The starting design is a 63-residue minibinder with four strands and a helix, set against a glucosamine/galactosamine-6-phosphate isomerase domain-containing protein from Sar.

Target sequence: MKESNLPIDDNGLPVFDLALIGVGDDGHIGSLYPNREEVLEETKWVLPVDMKSPPSITLSLPVMKNSKKIVVAACGVSDKYPQGKSEGMRRAIVAAEETLQTFPAVGLRDVATWVMDKAAASKLGEEYN

Starting binder sequence: GRILIHAAERDFPTIIRFLRDQLNAELVDAEVEEDPDGTLFVFLTFEDKRGRTYTVLVILERN

Co-folded model of the target and the binder:
Amino acid sequence: MKESNLPIDDNGLPVFDLALIGVGDDGHIGSLYPNREEVLEETKWVLPVDMKSPPSITLSLPVMKNSKKIVVAACGVSDKYPQGKSEGMRRAIVAAEETLQTFPAVGLRDVATWVMDKAAASKLGEEYN
Amino acid sequence: GRILIHAAERDFPTIIRFLRDQLNAELVDAEVEEDPDGTLFVFLTFEDKRGRTYTVLVILERN
């Protein structure tokens, strides 16, 4: 049960109790990048079933969304990230024009708990303070 | 219920310590898979003192 157990739901997708997911400056989550087909996948999931070898296949958005709790964490502006996370958070959470193709993190917009410091939240508007 | 999590890029010790404290549970299994682009998919299993297990997926973006 606890060594390699990965609960599978009735639709054949794994169910994690918690998913902690980072977001890239271009909106990518995991290996789901803008303007690629992978982010549009709706049914397949990828497991390293073959005894541990990582395959060339990434986890799909449905797998990420199937977790009982989904958390995206971001911290503000720093010297390492001159643009900071504030524009990325605006694009992920509030920018209505962004799509899975333009900014994949929007796929988690309605299902994730978004945890960030005040600097990262600075472009979201007052309703997110 | 919201969990406040400070996730650094590839700071596994900090992430694991945080989860242990939040879940009041010990890490009993960990597996890491790396995609060709450098993204890490980390599969963690914690077990609390009552024997309940929690499965956690951590996805660390490429730098």

All complexes here are modelled, and all binding outcomes are predicted from them, not measured.

The binder's fourth strand runs alongside a target strand, with T55, L57 and I59 making backbone hydrogen bonds to target D17, L18, L20 and G22. Next to them, binder F41 and F43 cover target L59. The binder's first strand lies against target T113 and V115, and its helix reaches target L20. Each step alters the best design so far, called the parent.

## Step 1: T55E+L57F+I59T

All three replacements fall in the fourth strand. T55 hydrogen-bonds to target D17, L57 rests against target F16, A19 and L59, and I59 meets target I21 and M64.

Predicted affinity decreases, and the parent stays. The variant cannot be placed reliably. Charge repulsion at 55, crowding at 57 or lost nonpolar surface at 59 could each contribute.

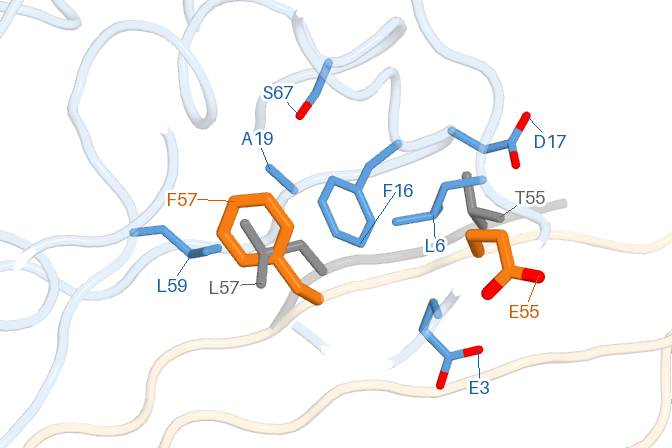
L57F and T55E, with old side chains gray and new ones orange, beside target E3, L6, F16, D17, A19, L59 and S67 in blue. Here and below, any dashes link polar atoms that lie close in one sampled model; only those that persist from model to model count as bonds in the text.

## Step 2: E9F

Binder E9, in the loop after the first strand, has no consistent contact with the target.

The modelled interface improves, and this variant becomes the parent. F9 lies against target L20, A73 and V115, and binder I15 now reaches target L20 too. The ring probably helps by covering a nonpolar patch that is ill suited to glutamate.

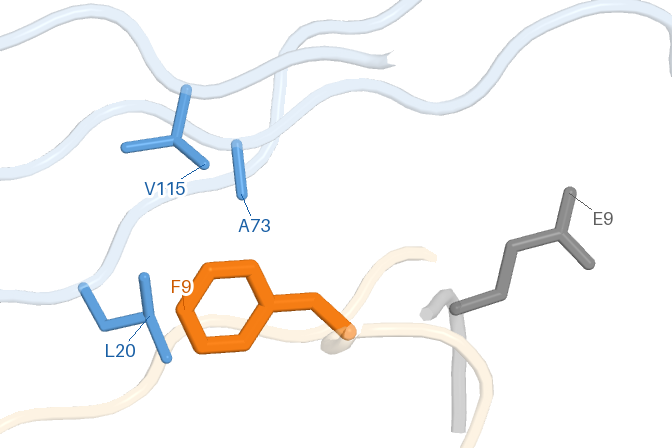
E9F with target L20, A73 and V115, the old binder overlaid on the new pose.

## Step 3: A8V+F9E

In the same binder loop, A8 has no regular partner, while F9 covers target L20, A73 and V115.

Predicted affinity decreases, so neither replacement is kept. Neither new residue engages the target, the binder shifts, and its N-terminal end loses backbone bonds to target R109 and W114. Uncovering the nonpolar patch is a likely cause, given step 2, though A8V may contribute.

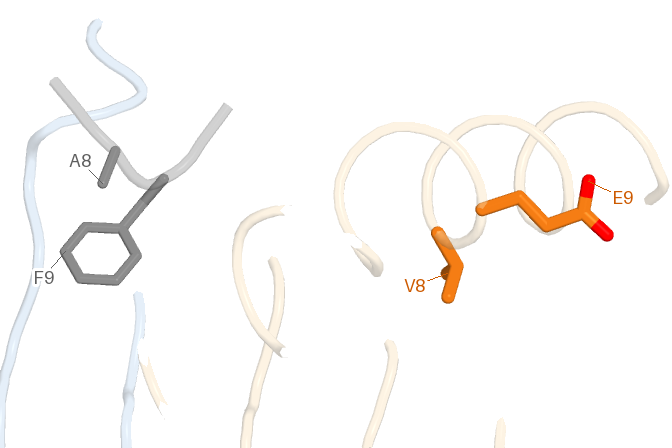
F9E and A8V, the old binder overlaid on the new pose, with no target residue near enough to draw.

## Step 4: I3V+I5L+R10N

On the first strand, I3 contacts target I93, L124 and Y128, and I5 contacts target D117 and K118. Binder loop residue R10 grazes target D117.

The modelled interface is essentially unchanged, and the parent stays. V3 retains target I93 and L124, L5 brushes target M116, D117 and A121, and N10 skims target C75. Keeping the strand positions aliphatic may explain the tolerance.

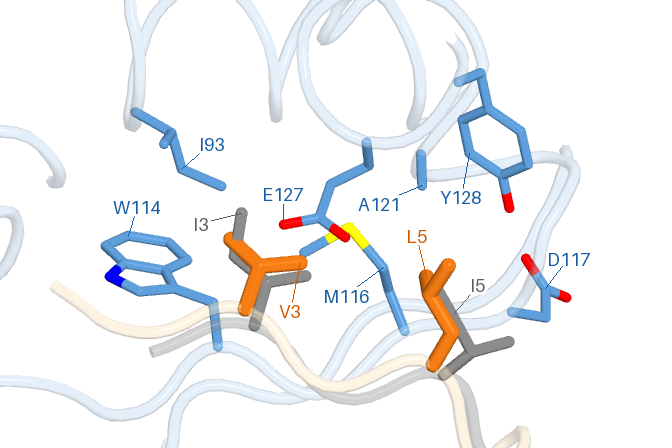
I3V and I5L with target I93, W114, M116, D117, A121, E127 and Y128.

## Step 5: I5V+L57K

Binder I5 lies against target D117 and K118, and binder L57 sits among target F16, A19 and L59.

Predicted affinity decreases sharply, and the variant is dropped. No dependable binding arrangement emerges. Burying lysine's charge among nonpolar residues is the likelier problem, although the replacements are not tested separately.

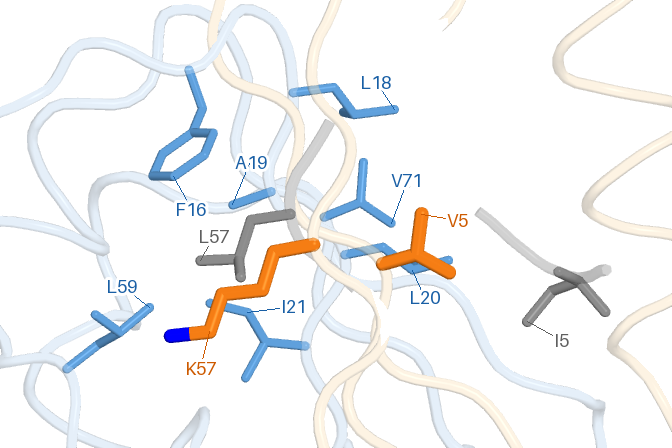
L57K and I5V overlaid on the parent's pose, with target F16, L18, A19, L20, I21, L59 and V71.

## Step 6: I15A+V58Q+I59V

I15 in the binder's helix and V58 in its fourth strand both touch target L20. Binder I59 contacts target I21 and M64.

The modelled interface deteriorates greatly, so the parent is retained. The variant's placement is uncertain. Each replacement removes nonpolar surface or adds polarity around the target strand, and the effects may accumulate.

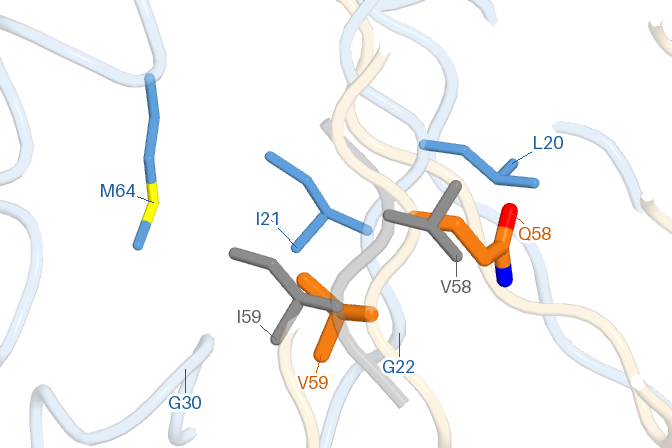
I59V and V58Q overlaid on the parent's pose, with target L20, I21, G22, G30 and M64.

## Step 7: D35Q+E61P

D35, on the binder's second strand, hydrogen-bonds to target S31. E61, just beyond the fourth strand, touches target V23 and bonds to the backbone of target G24.

Predicted affinity increases greatly, and both replacements pass into the parent. Q35 lies against target S56 and I57 and bonds to the latter's backbone. P61 fits against target G22, V23, G24 and H28, while binder F18 gains target L20 and V71. Glutamine's longer reach and proline's rigid ring may both help, but their shares cannot be separated here.

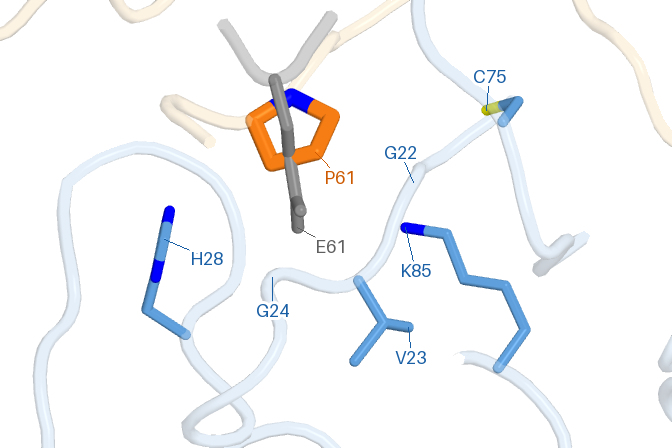
E61P with target G22, V23, G24, H28, C75 and K85.

## Step 8: T39M+R62D

T39, on the third strand, touches target G30 and hydrogen-bonds to target S31. Binder R62 lies near the similarly charged target K52.

Predicted affinity holds about level, and the parent stays. M39 contacts target H28 and G30, and D62 finds no lasting partner. Any relief from repulsion may be offset by the lost hydrogen bond and by binder P61 parting from target G24 and H28.

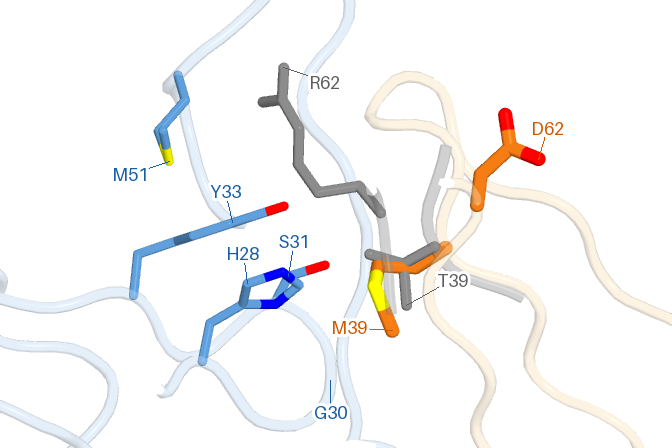
T39M and R62D with target H28, G30, S31, Y33 and M51.

## Step 9: F9M+E31V+E33D

Binder F9 now contacts target L20, A73, C75 and V115. On the second strand, E31 forms a salt bridge with target K2, and E33 has no stable contact.

The modelled interface improves, and all three replacements are carried forward. M9 keeps target L20 and V115, V31 and D33 do not engage the target, and binder L19 gains target L20. Methionine appears to suit the nonpolar patch, but the contacts do not clearly explain the gain.

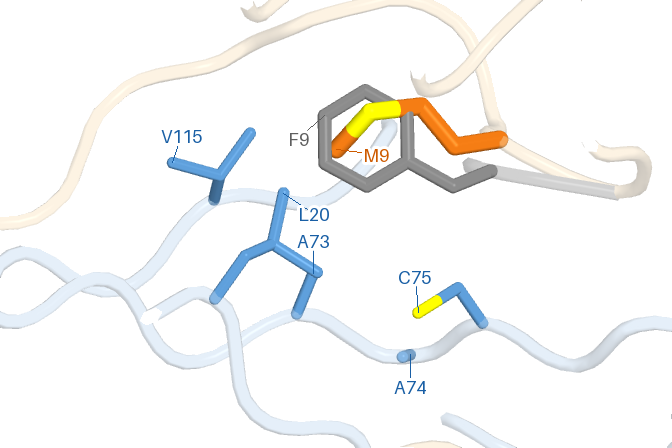
F9M with target L20, A73, A74, C75 and V115.

## Step 10: R2M+Y54N

R2, on the first strand, pairs through its backbone with target A112 and W114. Y54, on the fourth, leans on target D17.

The modelled interface deteriorates severely, and the pair is discarded. The binder shifts so that M2 pairs with target D17 and L18, the partners of binder T55 in the parent, and N54 is disengaged. The original strand pairing seems disrupted, though either replacement could be responsible.

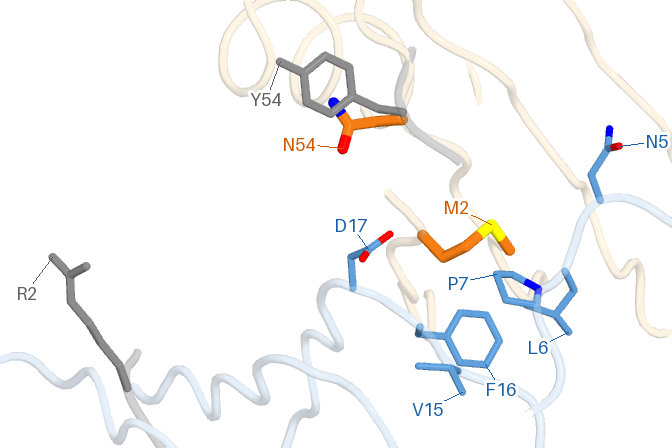
R2M and Y54N with target N5, L6, P7, V15, F16 and D17, the old binder overlaid on the new pose.

## Step 11: F12N+F18M+P61I

In the binder's helix, F12 grazes target V77 and F18 covers target L20, V71 and V115. Binder P61 sits against target G22, V23, G24 and H28.

A large decrease in predicted affinity leaves the parent in place. N12 and M18 make no lasting contact, I61 loses target G24, and the binder shifts. Losing the aromatic rings may loosen the helix's fit, and losing proline may add to the cost.

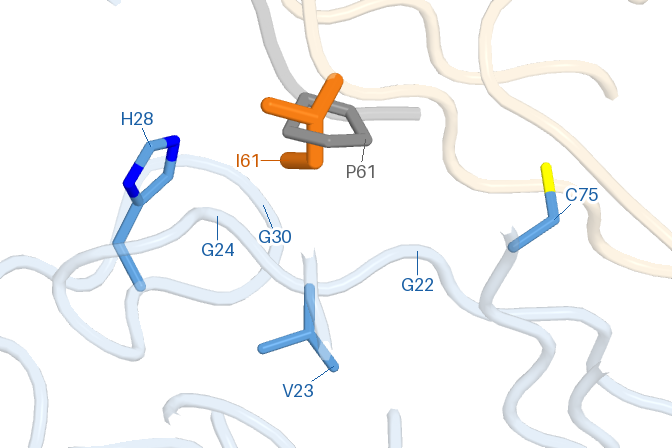
P61I with target G22, V23, G24, H28, G30 and C75.

## Step 12: Y54F

This replacement removes only the hydroxyl of binder Y54, which rests against target D17.

Predicted affinity decreases, so tyrosine stays. F54 still touches target D17, but farther away binder H6 loses its backbone bond to target D117 and binder M9 leaves target L20. The local contacts do not explain why the hydroxyl matters.

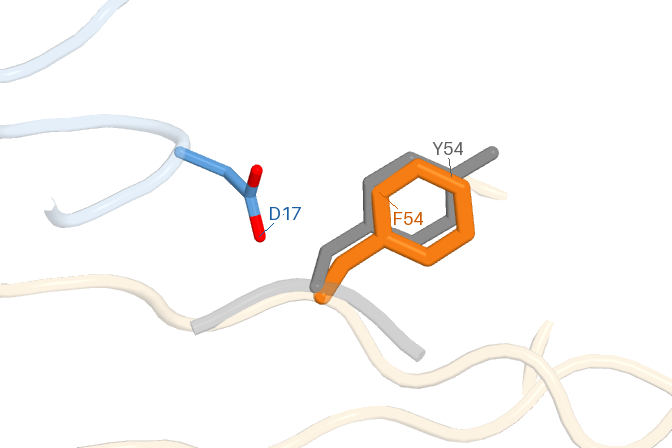
Y54F with target D17.

## Step 13: G1A

The binder's first residue, G1, makes a backbone hydrogen bond with target R109.

The modelled interface deteriorates sharply, and glycine is retained. A1 lacks that bond, and binder R2 loses its bond to target A112. The pairing may need a close approach or a backbone conformation that even a methyl group hinders.

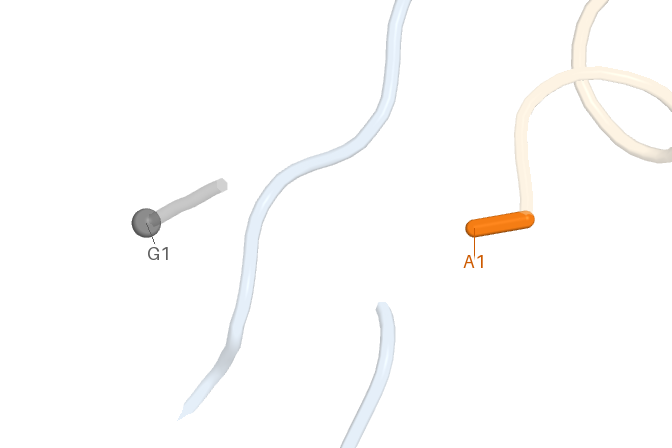
G1A, the old binder overlaid on the new pose, with no target residue near enough to draw.

## Step 14: R2Y+F18M+L60Q

Binder R2 pairs with target A112 and W114, and binder F18 covers target L20, V71 and V115. L60, on the fourth strand, lightly brushes target C75 and V77.

Predicted affinity decreases steeply, and nothing is carried forward. The binder moves, and none of the new residues holds a target contact. F18M again accompanies a large loss, suggesting that the ring matters, but it is not tested alone.

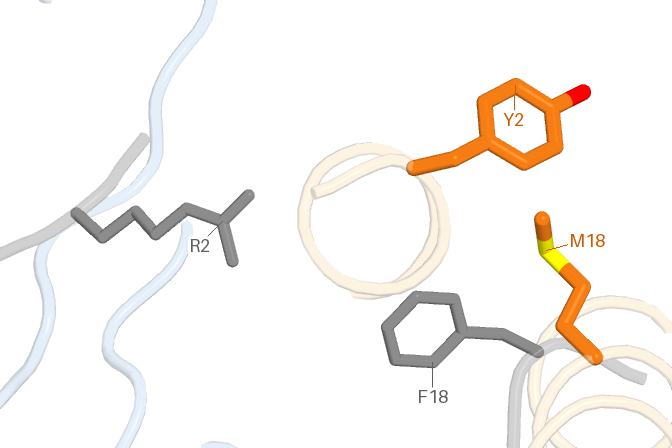
R2Y and F18M, the old binder overlaid on the new pose, with no target residue within drawing range.

## Step 15: P61S

Binder P61 nestles against target G22, V23, G24 and H28.

The modelled interface deteriorates greatly, so proline stays. S61 keeps only target H28, and the binder's N-terminal bonds to target R109 and A112 disappear. This single replacement shows that the position matters, probably because small, polar serine supplies neither proline's packing surface nor its stiffness.

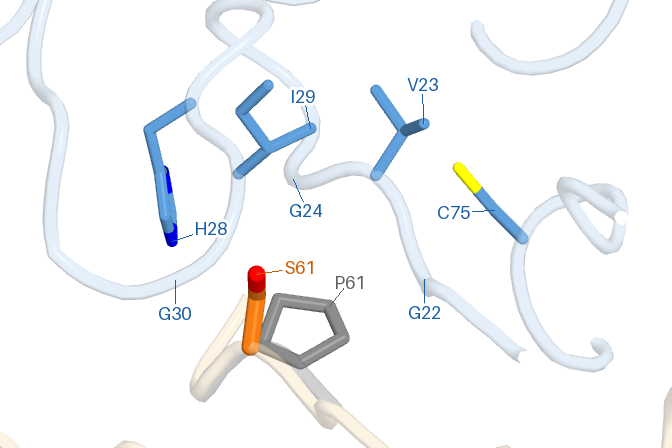
P61S with target G22, V23, G24, H28, I29, G30 and C75.

## Step 16: Q35A+P36K+I59A

Binder Q35 contacts target S56 and I57, and the adjoining loop residue P36 meets target P54, P55 and S56. Binder I59 lies against target I21 and M64.

Predicted affinity decreases by a wide margin, and the parent stands. A35 only skims target S31 and I57, and K36 retains just target S56. A59 preserves its backbone bonds but loses its side-chain contacts. Together these changes suggest that strand pairing needs support from side-chain packing.

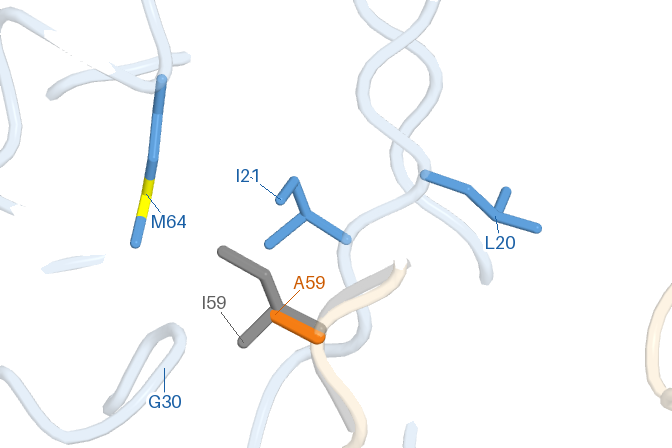
I59A with target L20, I21, G30 and M64.

## Step 17: L40Y

L40, on the binder's third strand, makes only glancing contact with target V77.

The modelled interface deteriorates severely, and leucine is kept. Y40 has no regular target partner, the binder shifts, and its bonds to target R109, A112 and W114 are lost. Since leucine offers little direct contact, the larger ring may act by disturbing the binder's own packing.

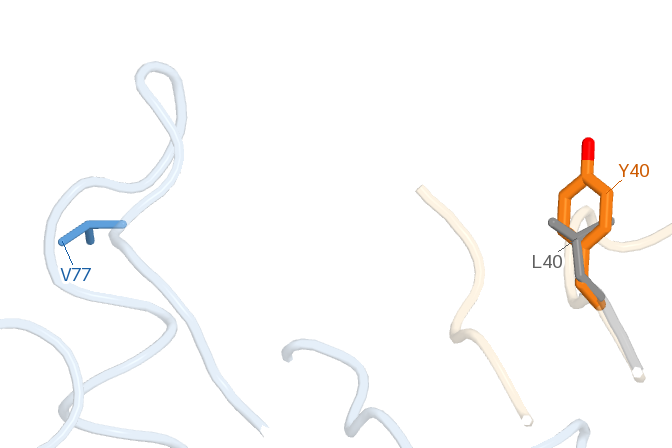
L40Y with target V77.

## Step 18: H6Y+A7G

Just after the first strand, H6 touches target V115 and makes backbone bonds with target M116 and D117. Binder A7 grazes target D117.

Predicted affinity decreases sharply, and the parent remains. Y6 keeps target V115 and M116 but loses the bond to D117, while binder M9 and F18 both leave target L20. A bulkier ring or a more flexible glycine could unsettle this loop.

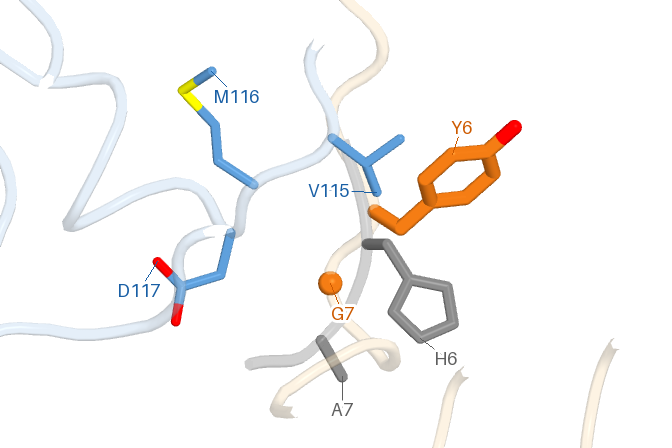
H6Y and A7G with target V115, M116 and D117.

## The resulting design

The best design is the parent established in step 9. It differs from the start by E9M+E31V+E33D+D35Q+E61P, has much higher predicted affinity, and its interface is modelled with confidence.

Final binder sequence: GRILIHAAMRDFPTIIRFLRDQLNAELVDAVVDEQPDGTLFVFLTFEDKRGRTYTVLVILPRN

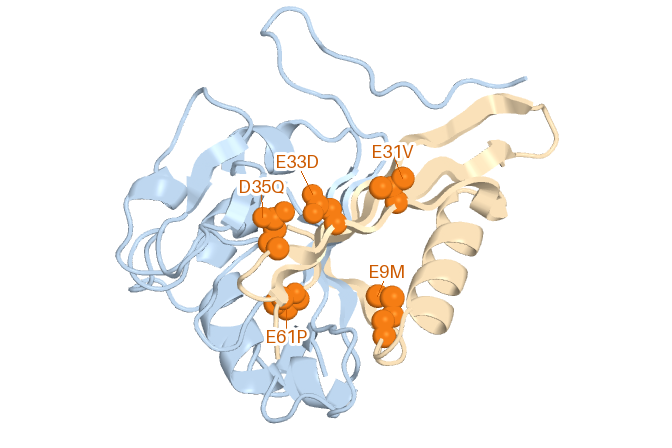
The whole final complex, with the target pale blue, the binder pale orange and side chains that differ from the start as orange spheres.

The predictions favor a binder that pairs backbones with the target along two stretches. Binder positions 1, 2, 4 and 6 bond to the target between R109 and D117, and positions 55, 57 and 59 bond between target D17 and G22. Glycine is preferred to alanine at position 1. The favored design keeps threonine at 55 to bond with target D17, and sizeable aliphatic side chains at 57 to 59, although these positions are tested only in combinations.

Around target L20 and V115, the models favor nonpolar cover, with methionine or phenylalanine at binder position 9 and probably phenylalanine at 18. Proline at binder position 61 suits the target loop around V23 and G24, and glutamine at 35, introduced with it, reaches the backbone of target I57.

The predictions argue against charged or polar groups on these nonpolar patches and against trimming several packing side chains at once. They also disfavor tyrosine at binder position 40 and loss of the tyrosine hydroxyl at 54, changes that involve little direct contact yet come with lost backbone bonds elsewhere.